A nanobody against a Tctex-1 family protein

Our target is a Tctex-1 family protein from Rhabditomorpha: MADVKNTFTQEEVQGIIKQVLDEVIGLSPYNYADSLNWNKQAVEQITKRLVALNRPYKYIVNSSLLQIGNGTGMNVSTISYWNKATDQSWQYRWETKNMLVVVYVYALATS

Our starting binder is a nanobody, a single antibody variable domain: QVQLQESGGGLVQPGGSLRLSCAASGFTFSDYPMSWVRQAPGEGREWVSSILDDPSIKYYADSVKGRFTIARDNVKNTLYLLMDSLKSDDTAVYYCARIDAVSPFDMSWGQGTQVTVSS

Modelled complex:
Amino acid sequence: MADVKNTFTQEEVQGIIKQVLDEVIGLSPYNYADSLNWNKQAVEQITKRLVALNRPYKYIVNSSLLQIGNGTGMNVSTISYWNKATDQSWQYRWETKNMLVVVYVYALATS
Amino acid sequence: QVQLQESGGGLVQPGGSLRLSCAASGFTFSDYPMSWVRQAPGEGREWVSSILDDPSIKYYADSVKGRFTIARDNVKNTLYLLMDSLKSDDTAVYYCARIDAVSPFDMSWGQGTQVTVSS
């Protein structure tokens, strides 16, 4: 069983994701040029906060940003072949009137 | 070449205070999160505290929360650790480290500064 003191909770991780997206994008409407910069900033800032907590993980942070409101759909599927006892992932869906951002965070034990 | 030099350690009685400093050079200090890590004799390294490139964002290990304060001066390229209410369990060599979110194997460490808390 994983050591609870060193693991992340869903609330912790989703809180970090939400804070970063609110800071980077806020209420801004979709803009093609800005979305490239926002998405890069988001993954960078989320990763910095995770690493700074110095828990014994490697991280993969993925962010997908989509303009919505024109009938376009998106399906995202993921699968991990890993150690279920030590490795975890979280998803957060952040949505505005015309934009959807889906972030996945994977934490893989270093040992 | 990244260089980190810790200072400010010493011998102090329980309940005392110390301020550690880490002088940084060879990189753009203000772009990187920084951390303090300590190692007691015969033990592995224990993370103490981190501060992001945004100095208002700080994290602490439970063992030091409320007693230690991390800070940085991005003009002087210096990282600090203010340690209050020191206990014998705080005895260790303290290292500062640059956090690299892309490549943890490129993490740079100083030579360390000894903190000894004894009566």

The site centres on the end of a target helix, which presents two positively charged residues, K48 and R49, and three hydrophobic ones, V51, A52 and L53, before turning into a loop at N54. Every structure and outcome here is computed, and none is measured. Numbering runs sequentially along each chain and follows no antibody scheme.

The nanobody meets this site with its three binding loops, the CDRs, and part of its framework. In CDR1, P33 rests against target K48. In CDR2, S50 touches target A52 and hydrogen bonds to its backbone, L52 lies against target R49, D53 forms a salt bridge with target K48, and Y59 covers target A52 and L53. I99 in CDR3 contacts target V51 and A52, while framework W47 sits against target L53 and N54.

We begin with P33I in CDR1 and A101R in CDR3, which together are expected to enhance affinity. Proline lay against target K48 alone, whereas isoleucine also reaches V51 and A52. Binder A101 only grazed target T47 and V51, and the arginine finds no lasting partner. The pose shifts, bringing binder L52 against target K48 and binder I57 against target R49. Fuller hydrophobic packing at 33 is a plausible cause, though the two substitutions are not separated. Both go forward in the current lead.

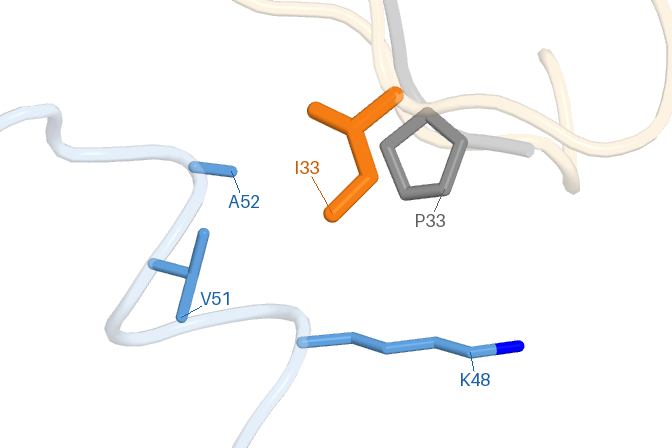
P33I is shown with target K48, V51 and A52, with the old side chain in gray, the new one in orange and target residues in blue. In every panel, a dashed line is a polar contact in that particular model; the text follows the consensus of the predictions, so the two can differ.

Round two makes S50M and D53A in CDR2 and S103I in CDR3, for a large predicted loss. Methionine lacks the hydroxyl that bonds to target A52, and alanine cannot pair with target K48; binder S103 had no stable contact to lose. The variant cannot be placed reliably on the target, so here, and whenever that happens, we can only infer causes from the old contacts.

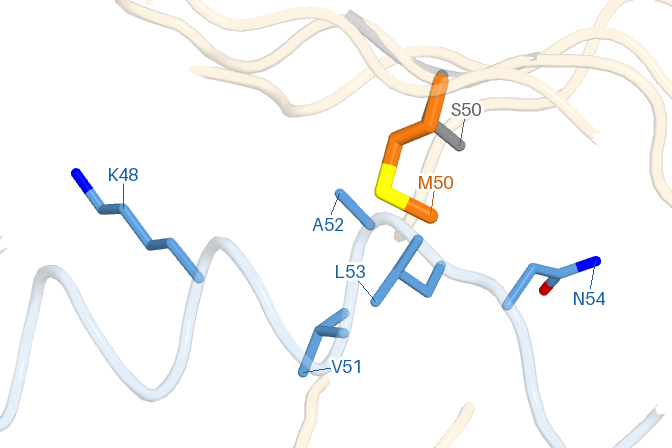
S50M is overlaid on the lead's pose, near target V51, A52, L53 and N54.

Round three tries L52Q alone, and the result is a far poorer predicted binder. In the current lead, this CDR2 leucine lies against target K48; with glutamine, no dependable pose emerges. Lysine has a long hydrocarbon stem beneath its charge, and a polar amide probably suits that stem less well than leucine does.

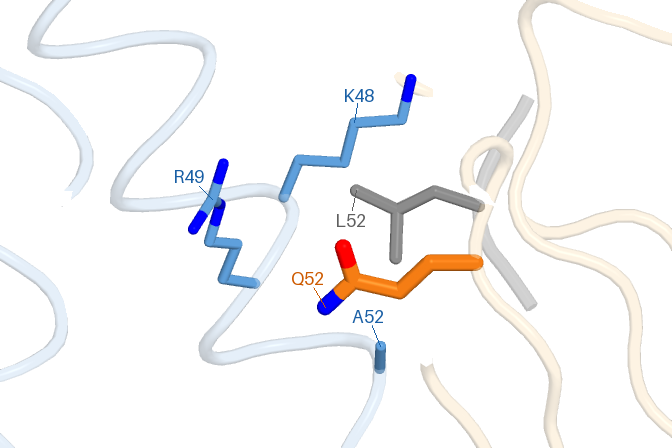
L52Q appears beside target K48, R49 and A52.

Next come L52D, D53Y and I57D, all in CDR2, which are expected to reduce affinity sharply. Two new acids might seem a good match for target K48 and R49. But they replace the hydrophobic side chains touching those residues, and tyrosine removes the existing salt bridge. The pose becomes uncertain, suggesting that negative charge nearby is no replacement for those particular contacts.

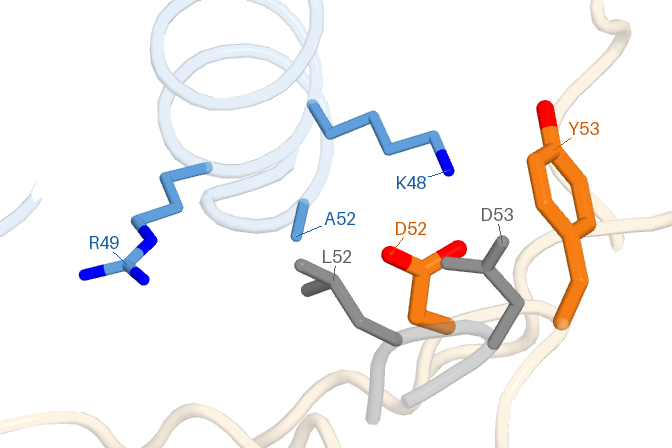
L52D and D53Y are drawn with target K48, R49 and A52.

Round five combines Y59F in CDR2 with I99L and V102W in CDR3, and predicted affinity is essentially unchanged. Phenylalanine keeps the tyrosine's contacts with target R49, A52 and L53, so the ring seems to matter more than the hydroxyl. Leucine settles against target V51, which I99 only brushes in the current lead, and neither residue at 102 holds a contact. These substitutions are not kept.

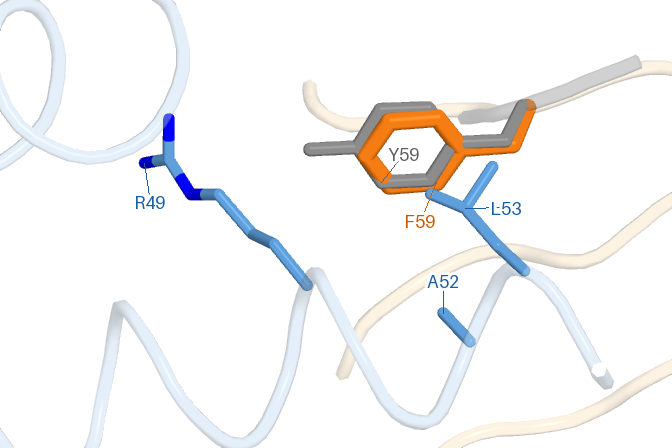
Y59F is shown against target R49, A52 and L53.

In round six, L52W in CDR2 joins P104H and M107L in CDR3, giving a large predicted loss. Binder P104 had no regular partner and M107 only skimmed target N54, so suspicion falls on position 52, where tryptophan may be too bulky beside target K48. With no trustworthy pose, though, a change in CDR3 shape is also possible.

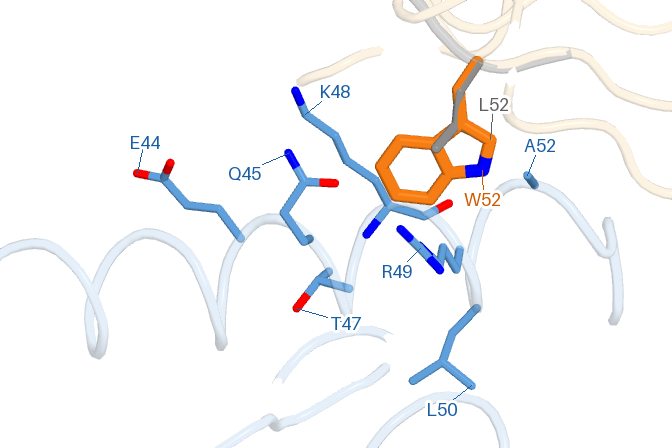
L52W is superimposed on the lead's pose, among target residues including Q45, K48, R49 and A52.

Round seven changes one residue in CDR1, I33W, and is expected to reduce affinity greatly. Isoleucine fits against target K48, V51 and A52, while the tryptophan variant has no clear placement. Both side chains are hydrophobic, so the likely difficulty is the size and shape of the rigid double ring.

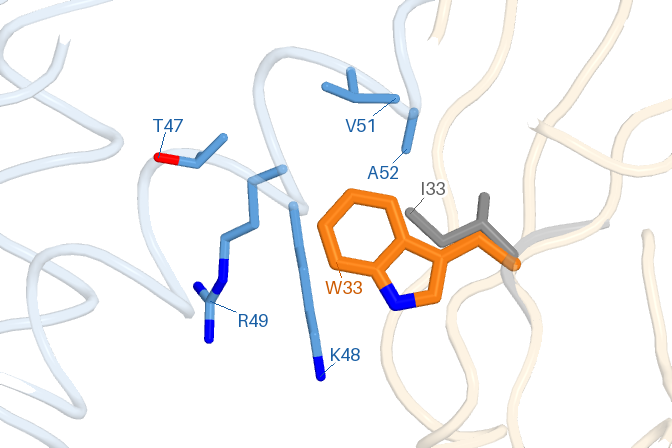
I33W is laid onto the lead's pose, with target K48, V51 and A52 nearby.

Round eight pairs I33F with R101A and V102G in CDR3 and yields a much poorer predicted binder. Its pose is unresolved. Neither CDR3 residue was engaging the target, although glycine could loosen the loop. The result fits the idea that an aromatic ring at 33 sits badly against the helix, without isolating it.

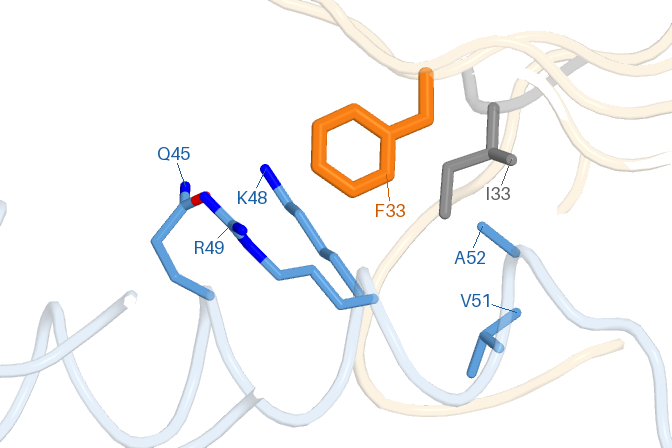
I33F appears with target residues including K48, V51 and A52.

With S50T and D53R in CDR2, round nine brings a steep predicted loss. Arginine puts a positive charge where aspartate paired with target K48, so repulsion is a reasonable guess. Threonine keeps a hydroxyl but adds a methyl group that may crowd target A52. There is no reliable pose to tell these apart.

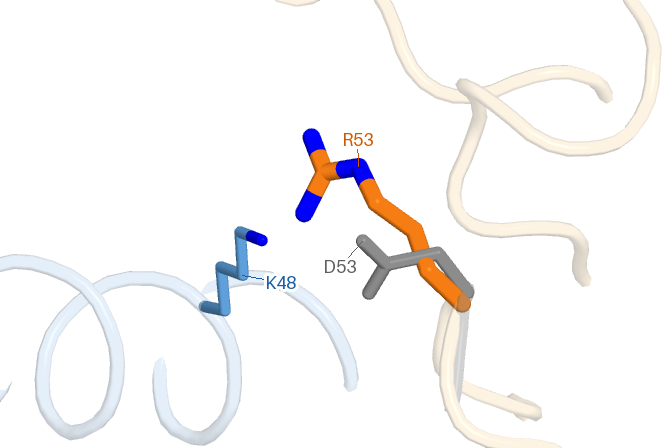
D53R is overlaid on the lead's pose beside target K48.

Round ten makes S50L and D53W in CDR2 and V102D in CDR3, and predicted affinity falls a long way. Binder V102 had no stable contact, but the other two substitutions remove the groups that bond to the backbone of target A52 and pair with target K48. Hydrophobic bulk apparently does not compensate, and the placement is uncertain.

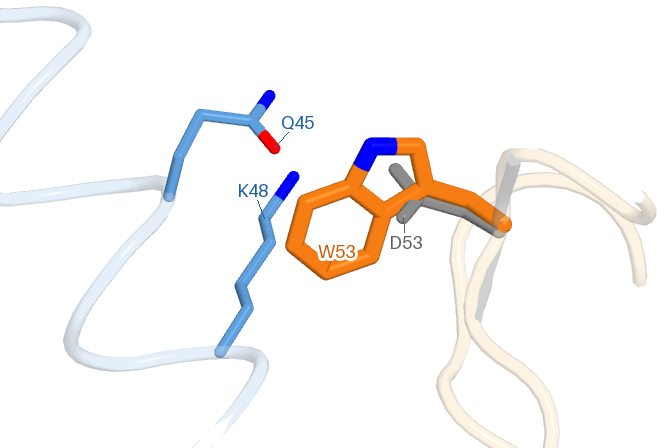
D53W is placed on the lead's pose with target Q45 and K48.

L52D and Y59R, the CDR2 substitutions of round eleven, are expected to reduce affinity substantially. The leucine against target K48 and the ring over target R49, A52 and L53 both give way to charged groups, and no convincing pose remains. Lost nonpolar packing is a likely reason, and the new arginine may also be repelled by target R49.

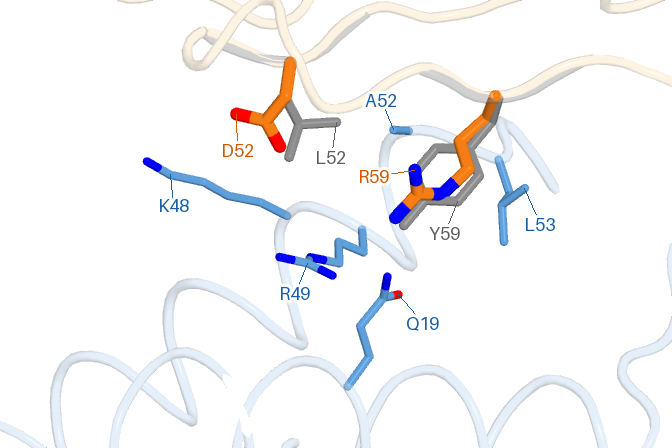
Y59R and L52D are superimposed on the lead's pose, near target K48, R49, A52 and L53.

Round twelve brings S50D and Y59N in CDR2 with S103P in CDR3, making a far poorer predicted binder. The complex is ill defined. Aspartate may be costly to bury beside target A52, and asparagine offers the helix much less surface than tyrosine. Proline replaces a residue with no lasting contact, but could alter the loop.

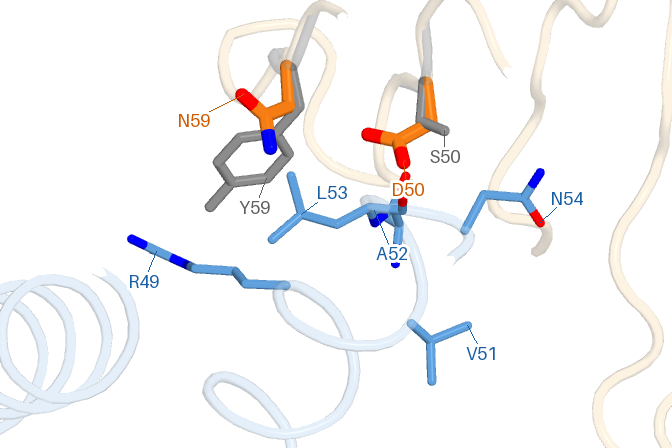
Y59N and S50D are laid onto the lead's pose, near target R49, A52, L53 and N54.

In round thirteen we have I33Y in CDR1 plus I57V and Y59R in CDR2, and a large predicted loss. Position 33 again receives a ring, position 59 loses one, and the side chain at 57 shortens beside target R49. Any of these could disturb packing along the helix, and the pose is too uncertain to say which.

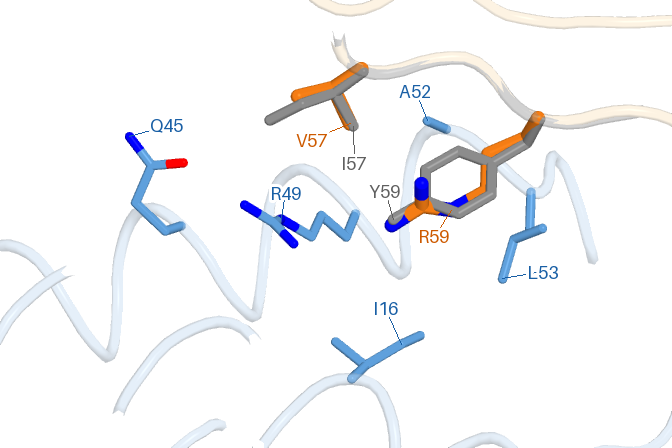
Y59R and I57V are overlaid on the lead's pose, with target residues including R49, A52 and L53.

Round fourteen combines I33W in CDR1 with D53Y in CDR2 and is expected to reduce affinity severely. Both original residues engage target K48, one through packing and one through charge, and the variant finds no dependable placement. I33W was already damaging alone, so this says little about D53Y except that it offers no rescue.

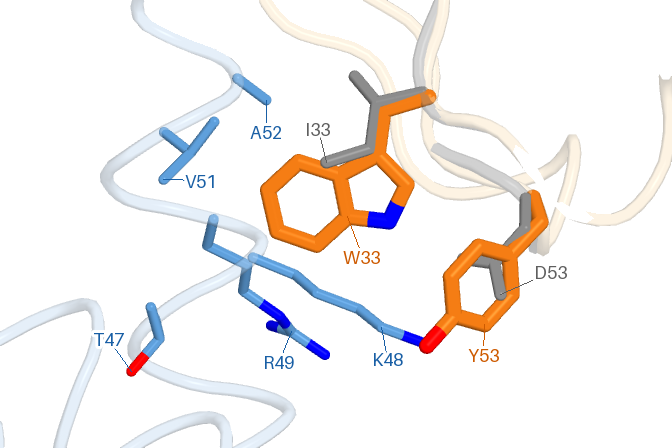
I33W and D53Y are set on the lead's pose, near target K48, V51 and A52.

Round fifteen stays within CDR2, with L52I, D53I and I57P, and the predicted loss is large. The acid facing target K48 is gone, the neighbouring side chain branches differently, and proline constrains the backbone near target R49. No clear pose results. Simply keeping this loop hydrophobic does not appear to be enough.

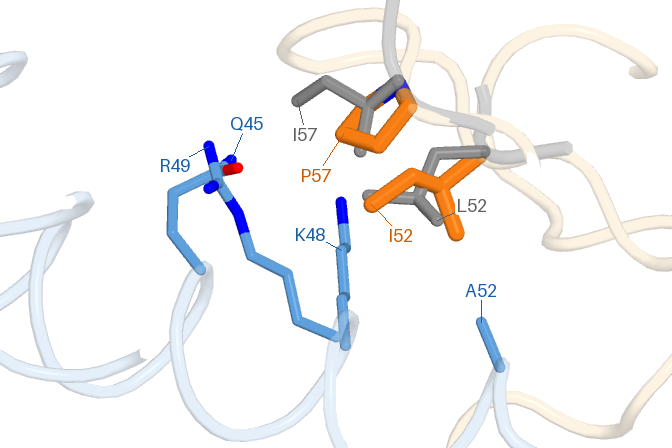
L52I and I57P are drawn with target Q45, K48, R49 and A52.

D53Y and Y59D, also in CDR2, make a much poorer predicted binder in round sixteen. The acid and the ring trade places, so composition is unchanged, yet the pose becomes unreliable. Placement presumably matters: the acid suits target K48, while the ring suits the surface formed by target R49, A52 and L53.

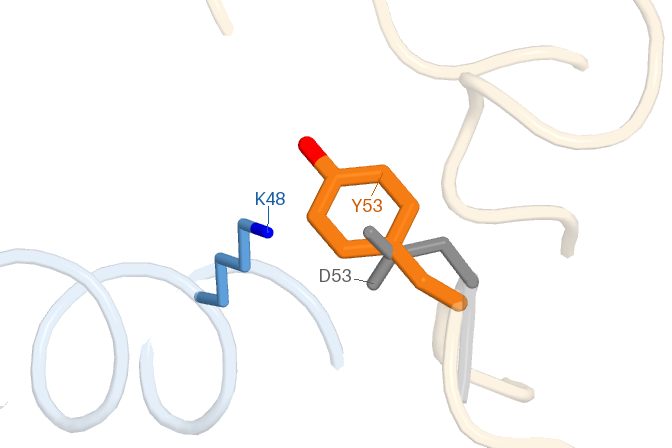
D53Y is superimposed on the lead's pose next to target K48.

Round seventeen makes V102Y, F105Y and M107Q in CDR3, for a predicted gain. Binder F105 had no persistent contact, but tyrosine lies against target T110, near the chain's end, and hydrogen bonds to its backbone. Position 102 still has no regular partner, and Q107 grazes target N54 as methionine did. The new contact at 105 is the most visible explanation, although it is not tested alone. All three substitutions join the current lead.

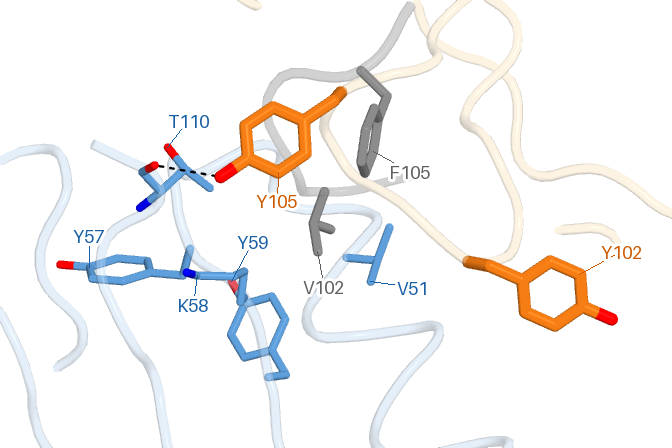
F105Y and V102Y are shown with target residues including Y57, K58 and T110.

Round eighteen tries D100G in CDR3, which is expected to enhance affinity. Neither aspartate nor glycine holds a contact with the target, but binder P104 now rests against K58 on a target strand. The effect therefore looks indirect: glycine may let the loop bend differently, or removing the charge may help it settle. D100G is carried forward.

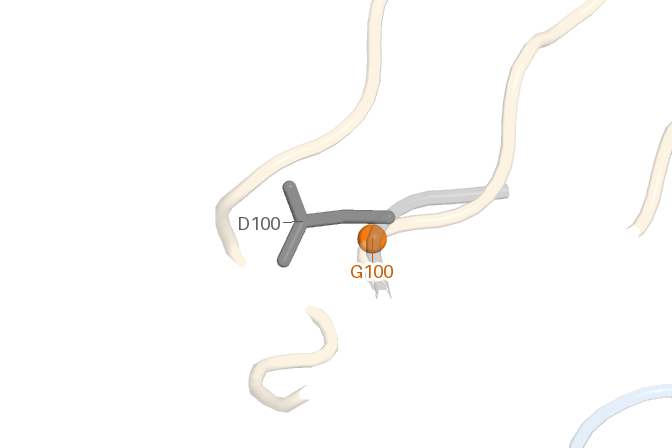
D100G is shown with no target residue close enough to be drawn.

Round nineteen makes I33D in CDR1 and Y102V in CDR3, and the outcome is a predicted loss. Aspartate forms a salt bridge with target K48 but gives up the isoleucine's packing against target K48, V51 and A52. Position 102 remains unengaged. The pose shifts, and binder D53 loses its packing against target K48, as does binder P104 against target K58 and T110. The new charge pair seems not to repay the lost surface, and neither substitution is kept.

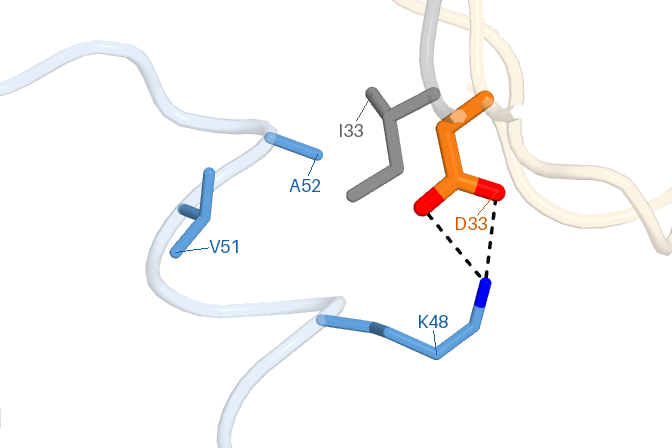
I33D appears with target K48, V51 and A52.

The best design is therefore the one from round eighteen, a far better predicted binder than the start. It carries P33I, D100G, A101R, V102Y, F105Y and M107Q, and its interface is modelled with confidence.

Here is its sequence: QVQLQESGGGLVQPGGSLRLSCAASGFTFSDYIMSWVRQAPGEGREWVSSILDDPSIKYYADSVKGRFTIARDNVKNTLYLLMDSLKSDDTAVYYCARIGRYSPYDQSWGQGTQVTVSS

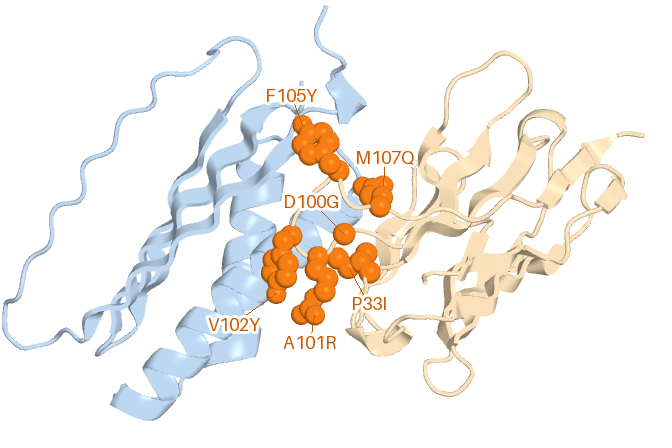
The whole final complex is shown with the target in pale blue, the binder in pale orange and side chains that differ from the start as orange spheres.

So what does this target want? Along its helix, the predictions favor closely fitted aliphatic side chains: binder I33 against target K48, V51 and A52, and binder L52 against target K48. They favor an aromatic ring at binder 59, tyrosine or apparently phenylalanine, over target R49, A52 and L53. They also favor keeping the small hydroxyl of binder S50 for the backbone of target A52 and the acid of binder D53 for target K48, though neither is changed alone. Binder W47 covers target L53 and N54 and is never varied.

Beyond the helix, the predictions favor a CDR3 with glycine at 100, proline at 104 against target K58 and T110, and tyrosine at 105 against target T110, where the final model retains the packing but not the hydrogen bond. They disfavor tryptophan at binder 33 and glutamine at 52 most clearly. Combined substitutions also argue against other rings at 33, added bulk at 50 or 52, and charges in place of the packing residues at 33, 52 and 59, however inviting the target's lysine and arginine may look.